A binder for this site has to solve a mixed chemical problem: cover aromatic side chains, accommodate nearby charges of both signs, and find partners for exposed backbone groups. The target is an ABC transporter ATP-binding protein from Corynebacterium, and the starting design was a helical minibinder of 92 residues.

Target sequence: MSFRISAQDLVLTKGQPPLTLSIGPGLTLIHHAREAHASALTLAIAGRFRPAKGTISLIDDDGTHTGTRDRFSRIALAGATEIDSLERGVSVRETLREQLAWSLPFYAWVPRDVVTHPRVARWWDVLLPHVDPNEHVGDIAVQDRFLLRIVLALIARPQASALLVDDIDQLRDMSLRGEVLSSLSTVAQSLPVIVNTVNGDVDGLANDVITLREAEEEAA

Starting binder: SNFPKVFEIFEEILKRDLEERGGKLNSADDAMDMINDIARMMRVVISVASMRAEGKSQEEIEKTVKRKLRLLRQQVGISFEETRELEENLLA

Modelled complex:
Amino acid sequence: MSFRISAQDLVLTKGQPPLTLSIGPGLTLIHHAREAHASALTLAIAGRFRPAKGTISLIDDDGTHTGTRDRFSRIALAGATEIDSLERGVSVRETLREQLAWSLPFYAWVPRDVVTHPRVARWWDVLLPHVDPNEHVGDIAVQDRFLLRIVLALIARPQASALLVDDIDQLRDMSLRGEVLSSLSTVAQSLPVIVNTVNGDVDGLANDVITLREAEEEAA
Amino acid sequence: SNFPKVFEIFEEILKRDLEERGGKLNSADDAMDMINDIARMMRVVISVASMRAEGKSQEEIEKTVKRKLRLLRQQVGISFEETRELEENLLA
Repeated sequence: MSFRISAQDLVLTKGQPPLTLSIGPGLTLIHHAREAHASALTLAIAGRFRPAKGTISLIDDDGTHTGTRDRFSRIALAGATEIDSLERGVSVRETLREQLAWSLPFYAWVPRDVVTHPRVARWWDVLLPHVDPNEHVGDIAVQDRFLLRIVLALIARPQASALLVDDIDQLRDMSLRGEVLSSLSTVAQSLPVIVNTVNGDVDGLANDVITLREAEEEAA
Repeated sequence: SNFPKVFEIFEEILKRDLEERGGKLNSADDAMDMINDIARMMRVVISVASMRAEGKSQEEIEKTVKRKLRLLRQQVGISFEETRELEENLLA
């Protein structure tokens, strides 16, 4: 065992109250009162946003990492609209192929049957075995599009220490949200998963729930 | 396209990445990571230059630039502001 993310006295933006939390292995839900705070925290943990104050550390099998670049390279991020939005008019296969090509060294050959490539198959077989890769992204079910963003994030970071999922609440149908959380619970058996949510753990799937207080009340 | 400005932005991103590594490349793996990031940056520039040479519409170029920059941000630590600046100068 050697996974933990710790945030100590973290001030995401000037004027915000400090935040202290610790995230262990398994499936963790971070329950937010407002979606805007979830995105900033997500980006800070993933090494994509520098907080105004405080520290974030990541402990994995390789040691303790306190640097922004180390977290950036070690945390796969999915569901962040500005970073991983999909092109609906392109096939799932072409989407996978483009992601794989971008994630491999510049000299690497990308085979035509991208779905069987080890970097793809590892997570495709778990998350999307029912999807025909020749379909257009816009034509598959909405929960499968969300899972596709997760597969793409994991392809981008094959040695990730954790998967961080933002914006799961874009799945307005709670049943479909529950399906995605169930799939993430399966991933969490081998790779820590952290999910930001404004809805609670209504399906009872999380190993831990961290509830953050409402920040909007300071606006007076 | 203002490629000189794009290269200036890429240079600043690479300098910052080197600083976050402790100011030096400590292994062959570190060096290869940086070479691959440079290759990704060049893919973006070459794609835009190629599409302009082929006479592609501004709409098609903009769509491709947005997609390529999204892919680049997955692999390279680029701020939202830097992404906007890159987009503006690639589409100029």

All structures and binding effects here were computed rather than measured, and they may be mistaken.

In the starting model, the binder's second and third helices gathered around target W102. The second also reached target P105 and F106, while the third ran past target E87 and E98. The first helix faced target R50 and R69. Each round tested a mutation on the current lead, initially this starting design.

The opening round tried I35->L in the second helix, where the isoleucine packed against target F106. The predicted effect on binding was neutral. Leucine only grazed the ring, suggesting that close packing from this position mattered little.

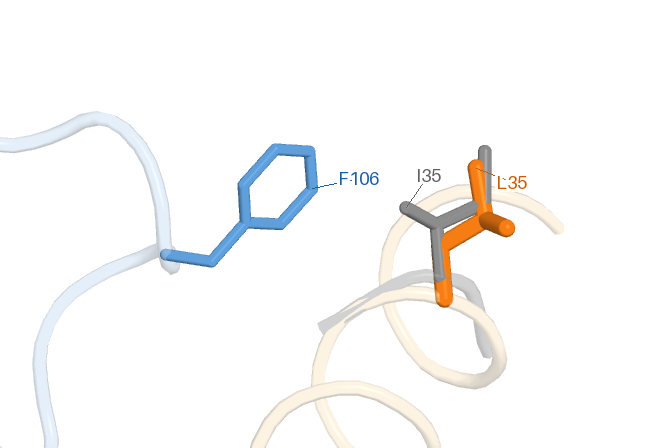
I35->L beside target F106, with the old side chain in gray, the new one in orange and the target in blue. Throughout, dashed lines are the polar contacts of just the one model drawn; the text counts only contacts that most of the models share.

Next came K63->R in the third helix, replacing a lysine that rested against target E87. Judged against the current lead, the modelled binding was about the same. Arginine kept the contact and added a salt bridge to E87, with no evident reward.

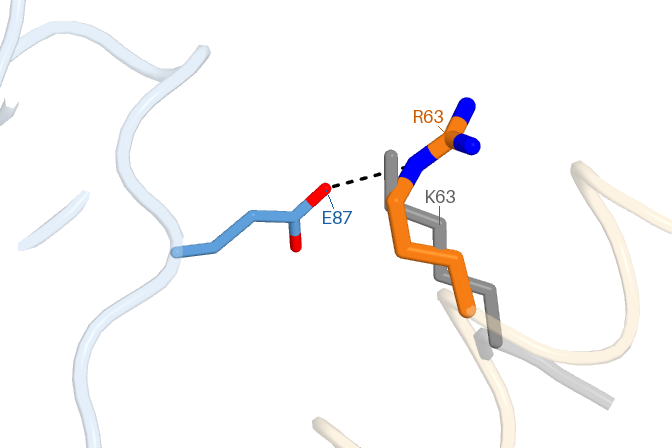
K63->R and target E87.

K68->R changed a third-helix lysine that formed a salt bridge with target E98 and packed on target W102. This variant was predicted to be an equally effective binder. Arginine preserved both interactions, as one might expect from another long, positive side chain.

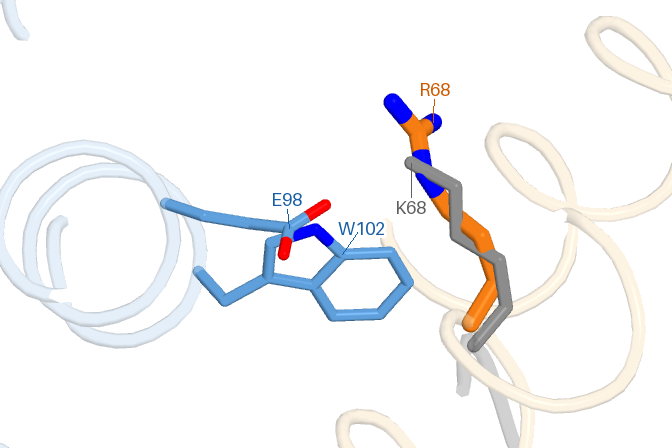
K68->R with target E98 and W102.

V76->W altered the loop after the third helix, where valine made only glancing contact with target F72. It left the binder far less sticky in the prediction. Tryptophan did no better at reaching F72, and binder R67, K68 and R70 lost contacts with target E87, W102 and I83, respectively. The bulky ring may have disturbed how the neighboring helix sat.

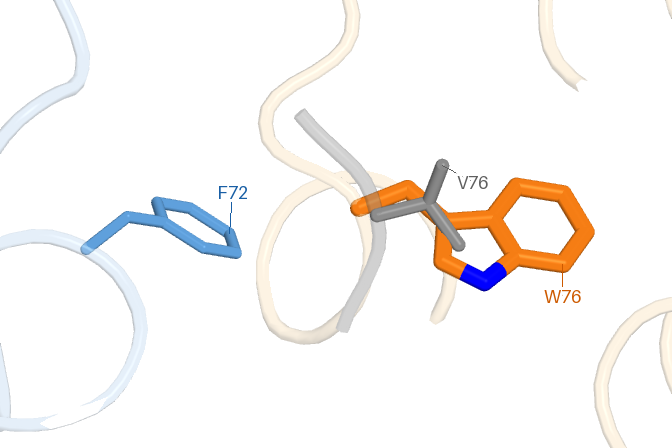
V76->W near target F72.

K68->W returned to the lysine lying against target E98 and W102. The computed outcome was a wash. Tryptophan still packed on W102 but gave up the salt bridge, and some polar contacts elsewhere along the helix disappeared. A positive charge here seemed dispensable.

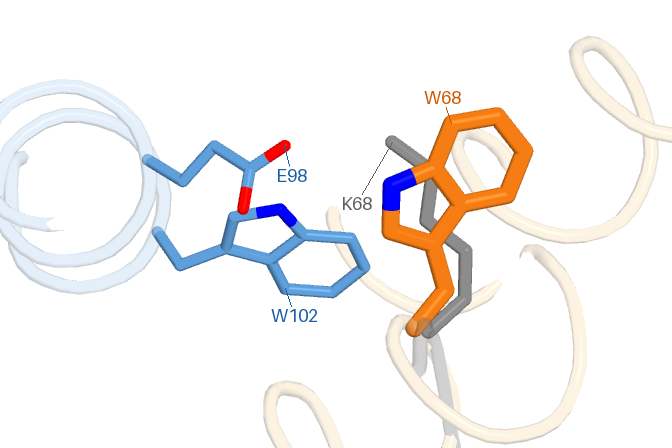
K68->W with target E98 and W102.

R40->H replaced a second-helix arginine that both packed on target W102 and hydrogen-bonded to its backbone. Predicted binding weakened. Histidine kept both interactions, but binder N36 came off target P105, and binder Q74 and Q75 lost hydrogen bonds to target Q99 and A156. Perhaps the shorter side chain shifted the wider interface.

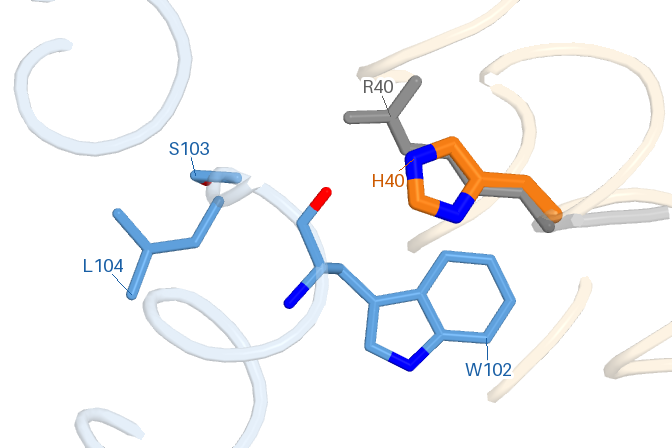
R40->H alongside target W102, S103 and L104.

K63->M swapped out the lysine next to target E87. The mutation was neutral for modelled binding. Methionine hardly met the glutamate, so neither adding a salt bridge nor loosening the contact had made much difference here.

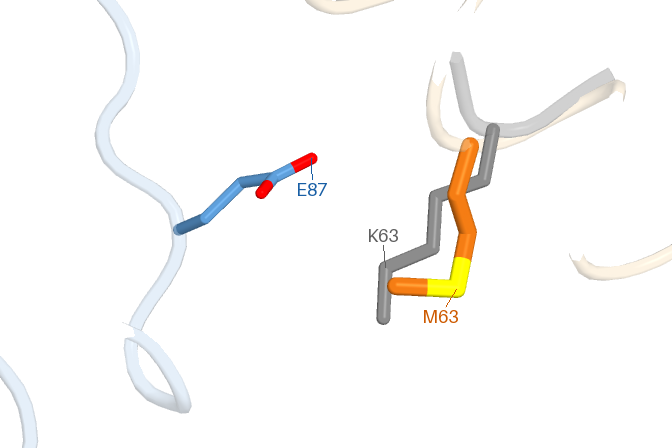
K63->M and target E87.

R40->V revisited the arginine that engaged both the surface and the backbone of target W102. Its predicted effect was a large reduction in binding. Valine kept the packing but could not make the hydrogen bond, and the N36, Q74 and Q75 contacts lost with histidine went again. Together, the variants suggested that reach and hydrogen bonding both counted at this position.

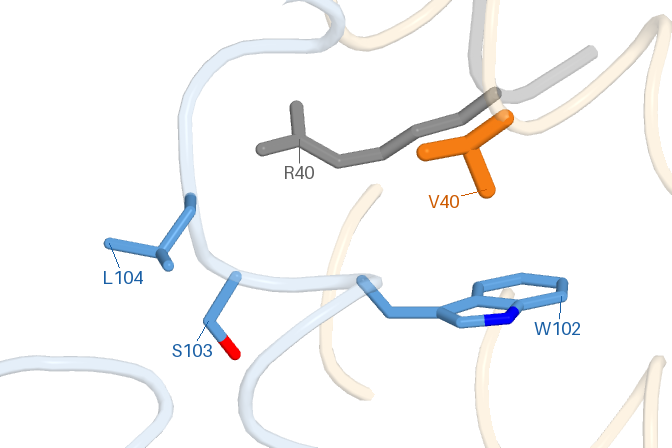
R40->V alongside target W102, S103 and L104.

V76->T changed the loop valine at the fringe of target F72. The variant was expected to bind about as well as the current lead. Threonine stayed just as aloof from F72, and although some contacts shifted elsewhere, its valine-like shape probably fitted where tryptophan had not.

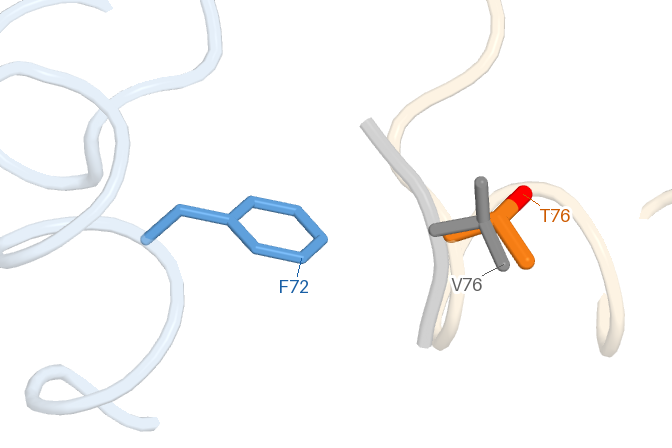
V76->T near target F72.

D33->Y replaced a second-helix aspartate that only brushed target R69. The binder came out less sticky in the model. Tyrosine found no lasting contact with the target. Losing a negative charge near the arginine could have mattered, but the contacts did not settle the cause.

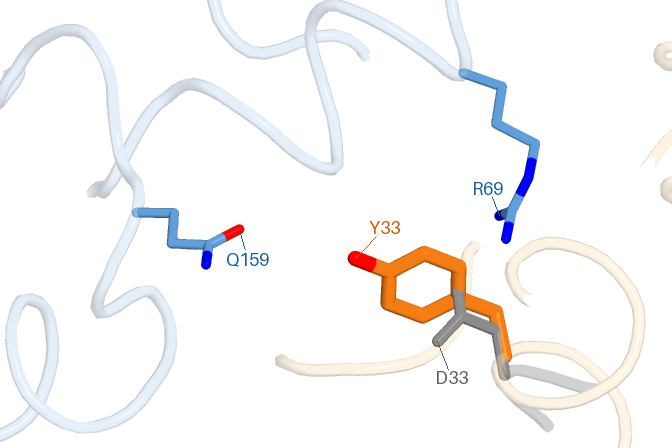
D33->Y with target R69 and Q159.

E20->F, in the first helix, changed a glutamate that formed a salt bridge with target R50. The predicted outcome was a loss. Phenylalanine packed against R50, while binder R67 lost its bridge to target E87 and binder F80 left target E82. An acid seemed to suit this basic patch better than a ring, though the threonine at binder position 76 had also broken the R50 bridge without a penalty.

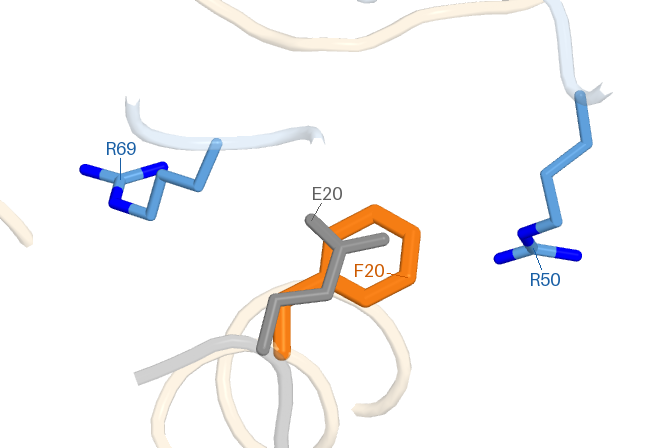
E20->F with target R50 and R69.

R43->H altered a second-helix arginine that packed on target W102 and hydrogen-bonded to the backbone of target A101. Computed binding was essentially unchanged. Histidine retained the packing without the hydrogen bond, which suggested that the bond was expendable.

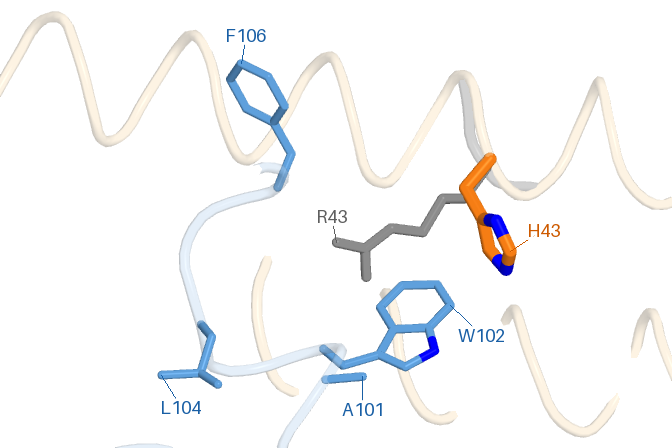
R43->H among target A101, W102, L104 and F106.

L71->V changed a third-helix leucine lying against target E98 and W102. The prediction was strongly unfavorable. Valine touched both residues and target Q99 too, but binder Q74 lost its hydrogen bond to Q99, and binder N36 and R70 lost packing. The shorter, branched side chain may have forced the helix to settle differently, and valine is also a poorer helix former.

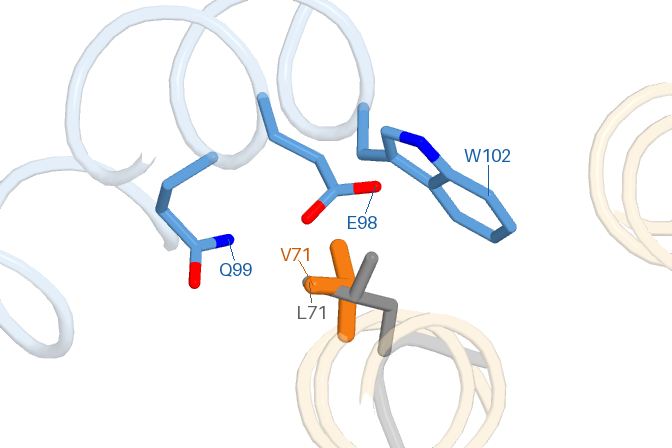
L71->V against target E98, Q99 and W102.

D17->A replaced a first-helix aspartate that packed against target R69 and formed a salt bridge with it. The modelled effect on binding was negligible. Alanine scarcely reached R69, so this charge pair apparently contributed little.

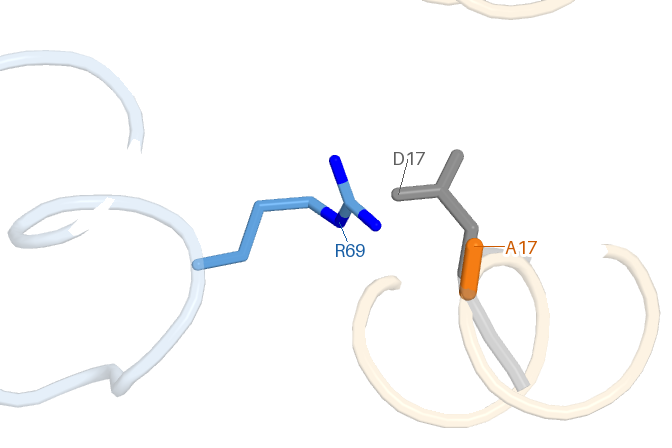
D17->A and target R69.

G77->N altered a glycine in the loop after the third helix, only faintly in contact with target F72. This variant was a stronger binder in the prediction and became the current lead. Asparagine packed on F72 and hydrogen-bonded to the backbone of target G47, plausibly anchoring the loop. Binder R40 and Q74 also gained hydrogen bonds to the backbone of target L104 and I83, respectively. Some contacts were lost, including the salt bridge from binder K68 to target E98.

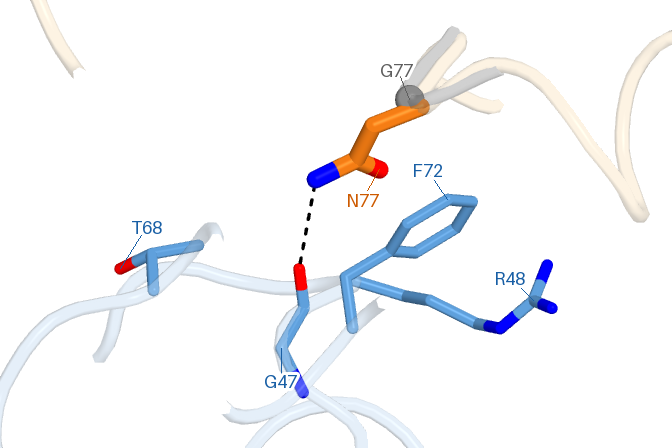
G77->N among target G47, R48, T68 and F72.

With N77 in place, K68->H replaced a lysine that now only packed on target W102. It made the binder stickier in the model, and the new lead carried both mutations. Histidine kept the packing, and binder R40 gained a hydrogen bond to the backbone of target S103. A compact ring may have suited a spot that no longer used its charge. Arginine and tryptophan had been tested without N77, however, so they were not direct comparisons.

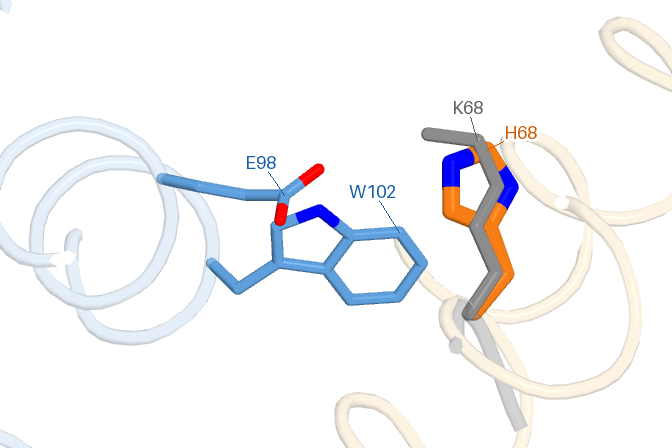
K68->H with target E98 and W102.

L71->Y changed the leucine that, in this lead, packed against target E98, Q99 and W102. The predicted outcome was a wash. Tyrosine kept all that packing and added a hydrogen bond to E98. Taken with the valine result, this suggested that the position needed at least leucine's reach, with no clear benefit from more.

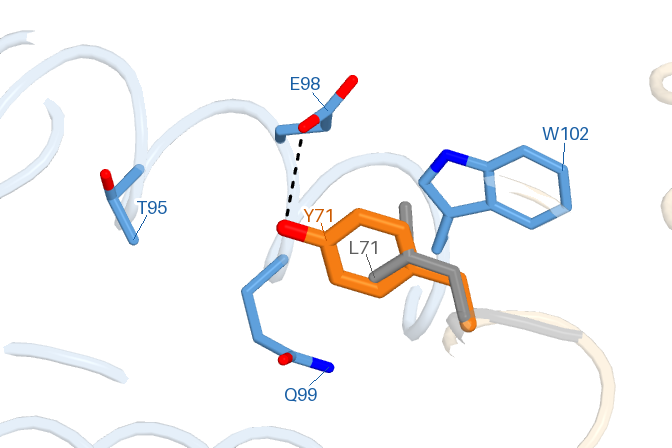
L71->Y with target T95, E98, Q99 and W102.

N36->D replaced a second-helix asparagine that packed on target P105 and hydrogen-bonded to the backbone of target F106. Predicted binding held steady. Aspartate preserved both interactions, probably because it has nearly the same shape and can also accept a hydrogen bond.

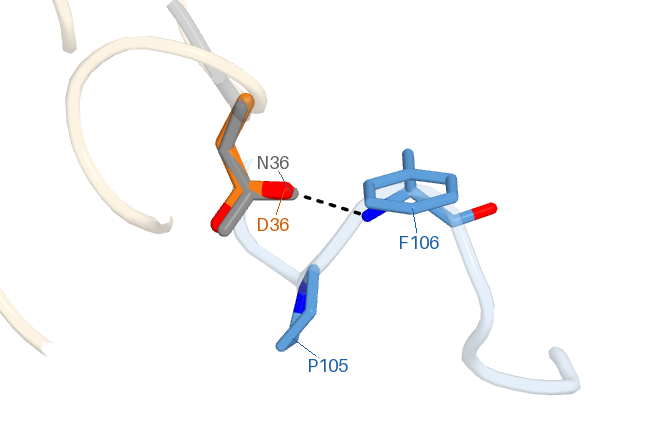
N36->D beside target P105 and F106.

The best design overall was G77->N/K68->H. It was predicted to bind far better than the starting design, and its interface was modelled with confidence.

Final binder: SNFPKVFEIFEEILKRDLEERGGKLNSADDAMDMINDIARMMRVVISVASMRAEGKSQEEIEKTVKRHLRLLRQQVNISFEETRELEENLLA

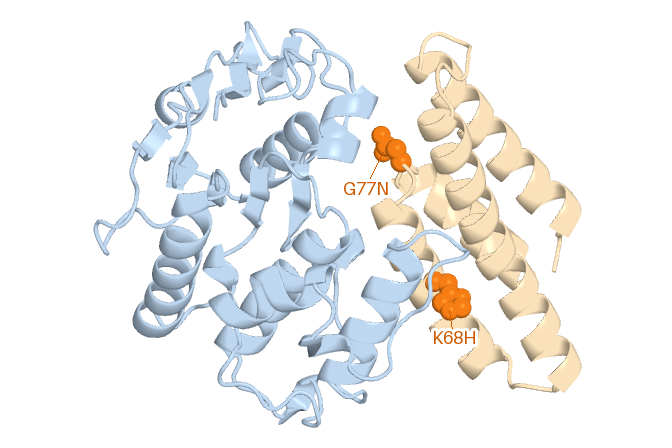
The final complex, with the target in pale blue, the binder in pale orange and the side chains that differ from the start as orange spheres.

The predictions favor a binder that surrounds target W102 and hydrogen-bonds to nearby backbone. Binder position 40 did best with arginine, which in the final model reached the backbone of target W102, S103 and L104. Position 71 favored a substantial packing residue, leucine or tyrosine. In the loop, asparagine at 77 engaged target G47 and F72, and alongside it histidine at 68 was preferred to lysine. Binder V44, R67, L72 and Q74 also lined this interface, but were never varied.

The changes to avoid, by these predictions, are shorter side chains at binder positions 40 and 71, a bulky one at 76, and aromatic replacements for the acids at 20 and 33. Positions 17, 35, 36, 43 and 63 tolerated the substitutions tried. An extra salt bridge or side-chain hydrogen bond did not by itself improve modelled binding, while both gains came with new hydrogen bonds to the target's backbone.